The target is a DUF4252 domain-containing protein from Flavobacteriaceae, and the sequence used may represent a single domain of it.

Target sequence: MMKLKGLLLVLFVCALNAKAQDYFPKSDVFDGKYYSLNKMGNPGQEVKEVFLAAGSPGTTKMMTLSLTEGGMPAYFVFDEAISKKVKKAVFRNRMSMVFMYDKNSLVMVREKKERNQAEGETLVDFFSKDKAKVAAMTKEKAMEYATQYAGEF

The starting binder is an 88-residue minibinder: LDSYVVADPEIIEFVFKKLKKILKKHFGYDKDAKKKLKKAKKKAIKKAKKKLKKGEDFVTEEDFEDVLEDAGFSPKDVKKLMKIFKKQ

Here is the predicted structure of the unmutated complex.
């Protein structure tokens, strides 16, 4: 009886420590200005700036993408289950998946969507706080990174 | 890279949490504003679900302006709200 209660307490403490591994990025590290690979452009193309923020007003964990030229922000929901599976932050919405690449960089994969557009076209982008990483990144490398997780969905 | 809000109801609710913060900070958030915002959120979620049934994926800025006006916010306040929202 008392030995079992002591064992349950130890298991509970271990479970709490395991749950301390949270893949949702901290806003003080994540938030800020990112350079993007110019709309899946060629290496060395002009790098666009965006503002990314990881925040959770209320109970929903989100990534927000804001464009400097204006317009409505884009929102991506943190996927805790997939994030635990791939051991990095994953965000998504109906059209897009976003994978952390490193602490300051991420890869976004989305289906191109316009009226009458061809189906199955996949667009990739890469975002980093480090402009040199964006300049060195290619569409092919970013897509290879994303496709290594294709079986996990 | 699109700047439209994806019509996921969870994302629409998140948008309205941000609008609530803007109202509290810049306009005042009394009992009347609370009612109007709640009404606008319900209308926006209904609109998002209707769009999804039609195979559409986005709620536009005009859609948000329409639901806010329909809920009783003045057009002037709606324009100011959306201007501040887009700067977040």
């Amino acid at each position: 009886m008392m030995k079992l209660k002591g064992l349950l307490l130890v298991l509970f403490v271990c479970a709490l420590n395991a749950k301390a591994q949270d893949y949702f990025p901290k806003s003080d590290v994540f938030d800020g200005k990112y350079y993007s690979l110019n709309k899946m452009g060629n290496p060395g193309q002009e790098v666009k700036e965006v503002f990314l923020a990881a925040g959770s007003p209320g109970t929903t964990k989100m990534m927000t993408l804001s464009l400097t030229e204006g317009g409505m922000p884009a929102y991506f929901v943190f996927d805790e289950a997939i994030s635990k599976k791939v051991k990095k932050a994953v965000f998504r919405n109906r059209m897009s998946m976003v994978f952390m690449y490193d602490k300051n960089s991420l890869v976004m994969v989305r289906e191109k969507k316009e009226r009458n557009q061809a189906e199955g076209e996949t667009l990739v982008d890469f975002f980093s706080k480090d402009k040199a990483k964006v300049a060195a990144m290619t569409k092919e490398k970013a897509m290879e990174y994303a496709t290594q997780y294709a079986g996990e969905f | 890279l699109d700047s439209y809000v994806v019509a996921d109801p969870e994302i629409i609710e998140f948008v309205f949490k941000k609008l609530k913060k803007i109202l509290k900070k810049h306009f005042g958030y009394d009992k009347d504003a609370k009612k109007k915002l709640k009404k606008a959120k319900k209308k926006a979620i209904k609109k998002a679900k209707k769009k999804l049934k039609k195979g559409e994926d986005f709620v536009t800025e005009e859609d948000f302006e329409d639901v806010l006006e329909d809920a009783g916010f003045s057009p002037k306040d709606v324009k100011k709200l959306m201007k501040i929202f887009k700067k977040q």

The site comprises target strand residues M62, T64, S66, Y75, F76, V77, N93 and R110, together with loop residues P57, T60, G71, M72, P73, R94, M95 and E114. All structures and effects described here are computed from models of the interface, and none is measured. Each design is compared with the current lead, which is initially the starting binder.

The replacement D8->N sends computed binding sharply down. In the current lead, binder D8 lies in the loop before helix 1 and packs against target R94, whereas the variant has no reliable bound pose. Asparagine keeps roughly the same shape but lacks the negative charge, which may matter beside an arginine.

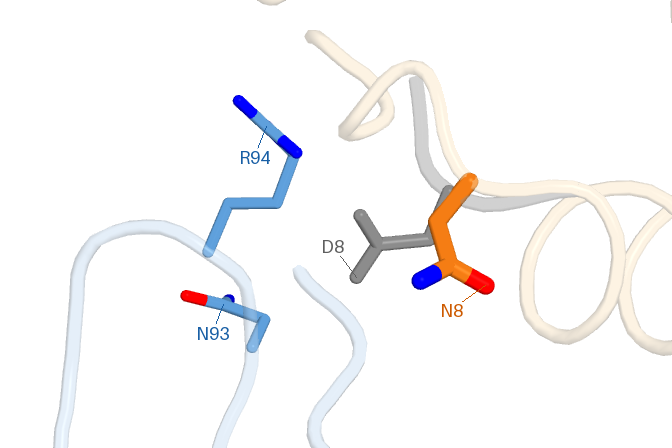
D8->N is overlaid on the earlier pose near target N93 and R94, with the old side chain in gray, the new one in orange and target residues in blue. The close-ups each come from a single predicted structure, whose polar contacts are dashed; only those that persist from model to model count as bonds in the text.

With F14->K, computed binding goes down by a large margin. Binder F14, on helix 1, rests against target P57, M62 and Y75, and with lysine the binder cannot be placed with confidence. This largely nonpolar patch probably suits a broad aromatic ring better than a flexible, charged chain.

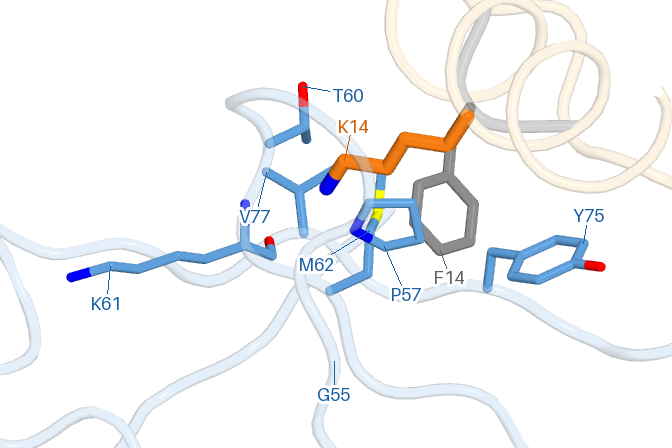
F14->K is overlaid on the earlier pose near target P57, M62 and Y75.

D8->Y brings computed binding far down. The aspartate's contact with target R94 gives way to an uncertain pose. Tyrosine adds bulk, but the similar result with asparagine suggests that the loss of the carboxylate is the shared problem.

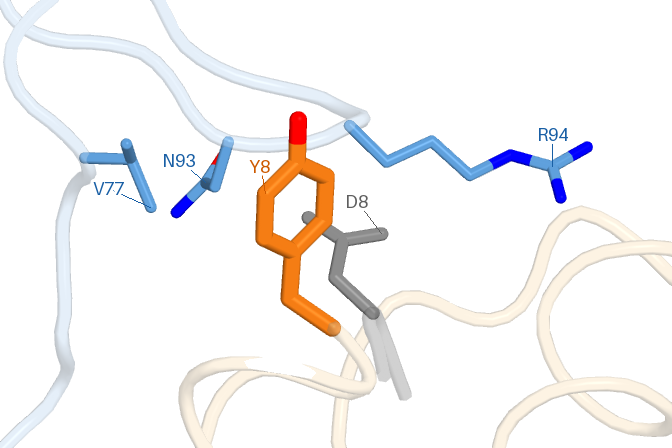
D8->Y is shown with target V77, N93 and R94.

Computed binding goes down steeply with L1->S. The binder's N-terminal leucine packs against target L65 and M108, and the serine design yields no dependable complex. A small polar side chain is presumably unable to cover these hydrophobic residues.

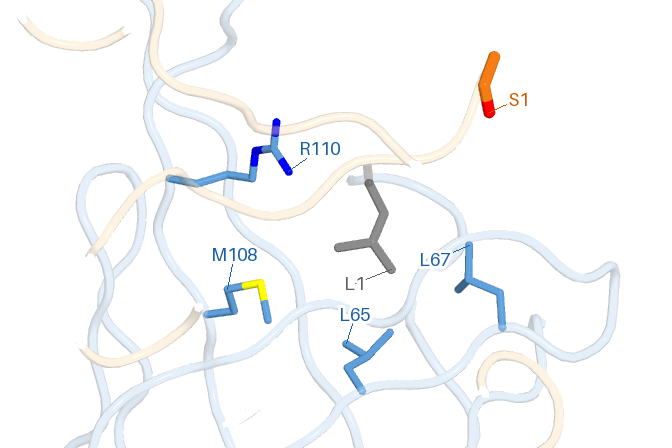
L1->S is overlaid on the earlier pose near target L65 and M108.

For V15->Y, computed binding again goes far down. Binder V15, on helix 1, touches target Y75, while the variant's placement is unresolved. The much larger tyrosine may not fit where a compact valine meets the target's ring.

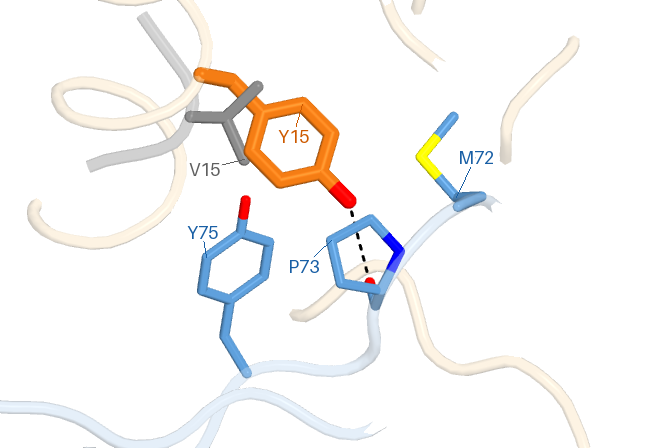
V15->Y is shown with target M72, P73 and Y75.

L1->F leaves computed binding about level. The phenylalanine keeps the contact with target L65 and exchanges M108 for R110. Together with the serine result, this suggests that the starting binder benefits from a sizeable hydrophobic group here, with some freedom of shape. The current lead is unchanged.

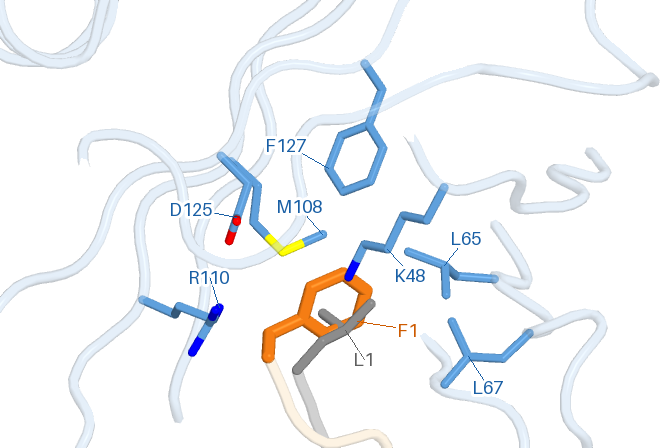
L1->F is shown with target L65, M108 and R110.

The design carrying E10->M takes computed binding a long way down. Binder E10, early in helix 1, lies against target T60 and V77, and methionine leaves no trustworthy pose. Neither neighbour is charged, so the contacts do not explain the preference for glutamate.

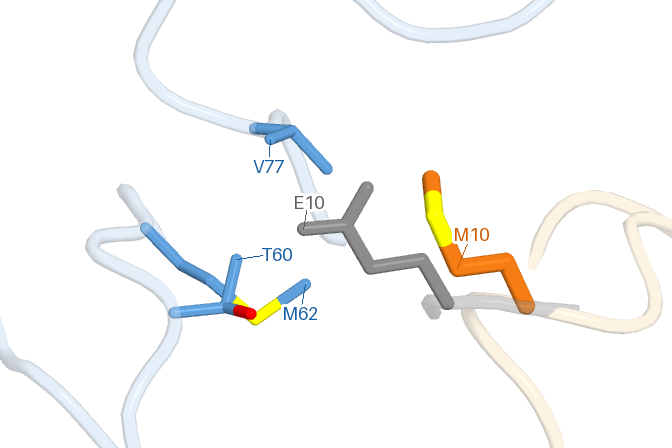
E10->M is shown with target T60, M62 and V77.

With L52->I, computed binding goes up. This residue on binder helix 2 packs against target R94 both before and after the replacement. Elsewhere, the backbones of binder A7 and D57 gain hydrogen bonds to R94, while binder D8 loses its packing on R94 and L1 loses target L65. The branching of isoleucine may help settle the arginine into a better hydrogen-bonding position. The gain also indicates that direct packing on R94 cannot fully explain the sensitivity of D8. This design becomes the current lead.

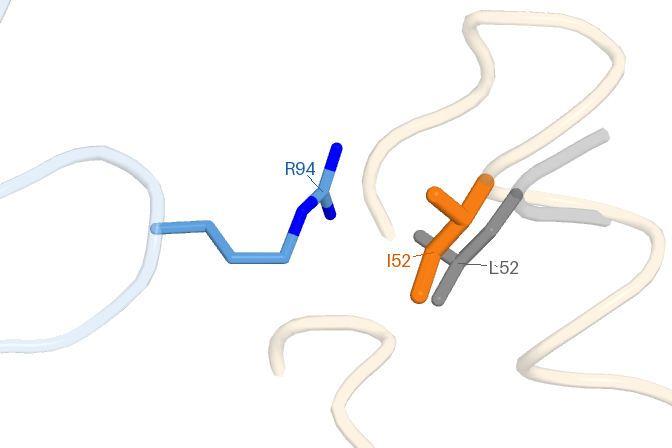
L52->I is shown with target R94.

E10->N, made on this new lead, drives computed binding sharply down. Glutamate's packing at the target T60 and V77 patch is replaced by a pose too uncertain to interpret. Asparagine is polar and methionine is long, yet neither substitutes, so the charge may matter in a way the contacts do not reveal.

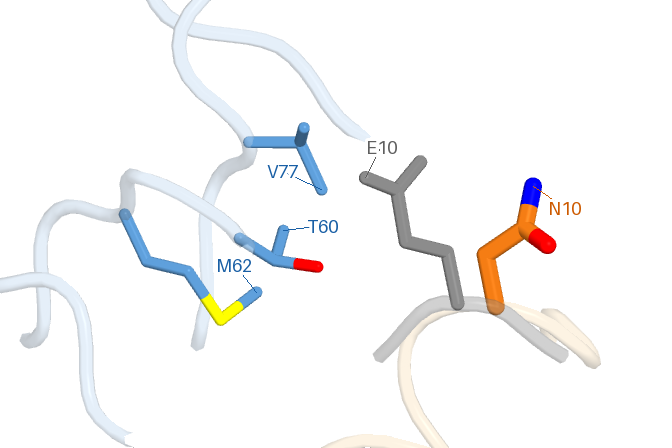
E10->N is shown with target T60, M62 and V77.

Computed binding goes down heavily for F14->I. The phenylalanine spans target P57, M62 and Y75, but the isoleucine design finds no reliable placement. Hydrophobicity alone appears insufficient, perhaps because a short, branched side chain lacks the ring's reach and flat face.

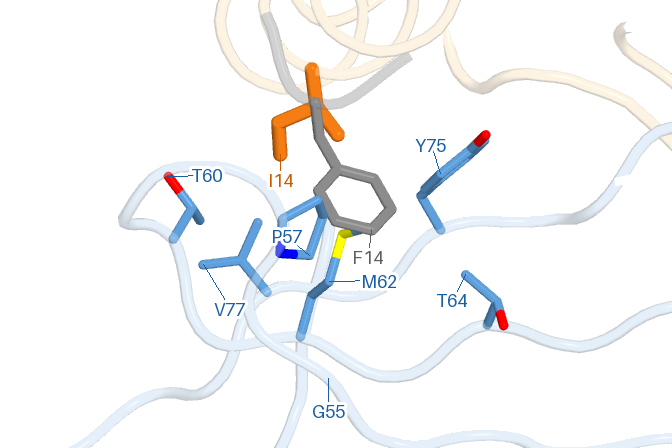
F14->I is shown with target P57, M62 and Y75.

V6->S moves computed binding up. On binder strand 1, the valine packs against target N93 and R94, whereas the serine keeps N93 and forms a hydrogen bond to the R94 backbone. Binder D8 now packs on both residues and also bonds to that backbone, while the hydrogen bonds from A7 and D57 to R94 disappear. A small hydroxyl side chain plausibly suits this polar edge and lets D8 approach. The current lead now carries L52->I + V6->S.

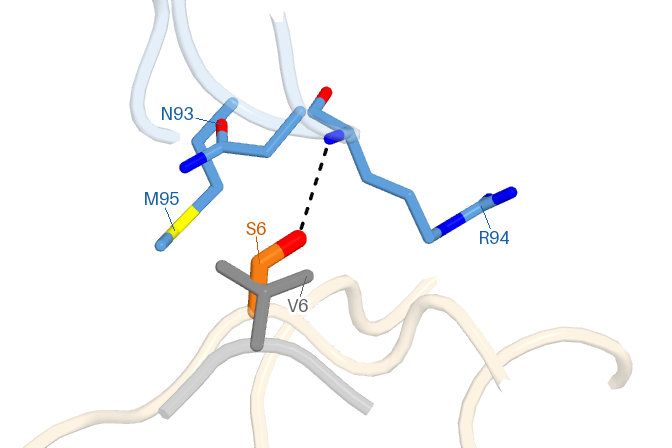
V6->S is shown with target N93, R94 and M95.

After F14->M, computed binding goes far down. The ring's packing on target P57, M62 and Y75 has no dependable counterpart in the variant. Methionine offers both length and hydrophobicity, so its result, alongside lysine and isoleucine, points to a need for the rigid aromatic surface.

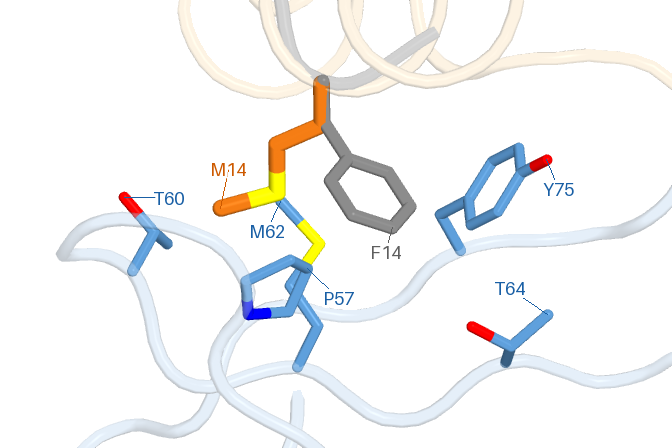
F14->M is overlaid on the earlier pose near target P57, M62 and Y75.

The replacement V15->D pushes computed binding steeply down. Valine sits against target Y75, and with aspartate no convincing complex emerges. Burying a charge against that ring is probably costly, and the tyrosine and aspartate results together suggest that this position needs to be both compact and nonpolar.

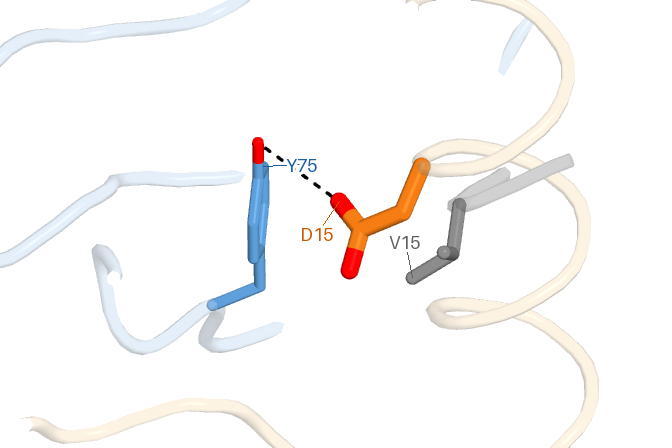
V15->D is shown with target Y75.

Computed binding goes up with F85->L. The phenylalanine on binder helix 4 packs against target M72, P73 and Y75, whereas leucine only grazes them, and binder V5 gains a contact with M72. The smaller side chain may relieve crowding and let strand 1 close on the methionine, although the contacts alone do not establish this. The replacement joins the other two in the current lead.

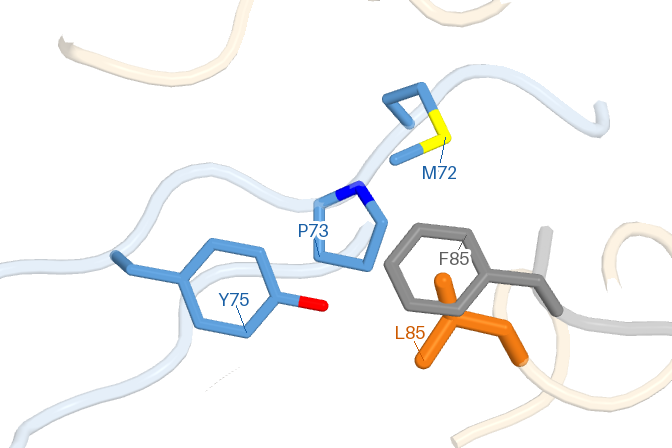
F85->L is shown with target M72, P73 and Y75.

With S3->N, computed binding stays about the same. In the current lead, this serine in the binder's N-terminal loop makes only marginal contact with target M72. Asparagine packs against G71 and forms a hydrogen bond to the M72 backbone, but the gain may be offset by the cost of desolvating and ordering the side chain. S3 is retained.

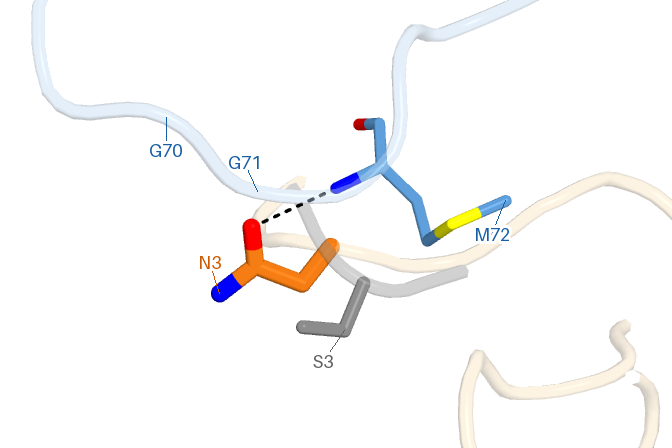
S3->N is shown with target G70, G71 and M72.

The best design overall carries V6->S + L52->I + F85->L. It has a confidently modelled interface, and its computed binding is far above that of the starting binder.

Final sequence: LDSYVSADPEIIEFVFKKLKKILKKHFGYDKDAKKKLKKAKKKAIKKAKKKIKKGEDFVTEEDFEDVLEDAGFSPKDVKKLMKILKKQ

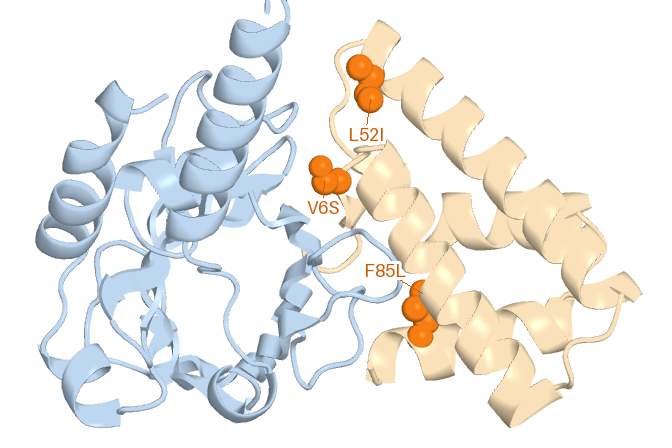
The final complex is shown with the target in pale blue, the binder in pale orange and the side chains that differ from the start as orange spheres.

The predictions favor a binder that covers the target's P57, M62, Y75 and V77 surface with nonpolar side chains from helix 1. Binder I11 and F14 span this patch, with V15 and K18 also against Y75. Position 14 prefers phenylalanine over lysine, isoleucine or methionine, and position 15 prefers valine over a bulky or acidic residue. Around target M72, the contacts come from binder V5, E61, F64, M82 and K86, and leucine is favored over phenylalanine at nearby position 85.

At target N93, R94 and M95, the models favor a small hydrogen-bonding residue at binder position 6, aspartate at 8 and isoleucine at 52, alongside a D57 salt bridge to R94 and F58 packing on M95. Neutral replacements of D8 or E10 are best avoided, since each one tried sharply lowers predicted binding. Position 1 favors a large hydrophobic residue over serine in the starting binder, although it lies outside the final interface, and an added hydrogen bond at position 3 brings no predicted advantage.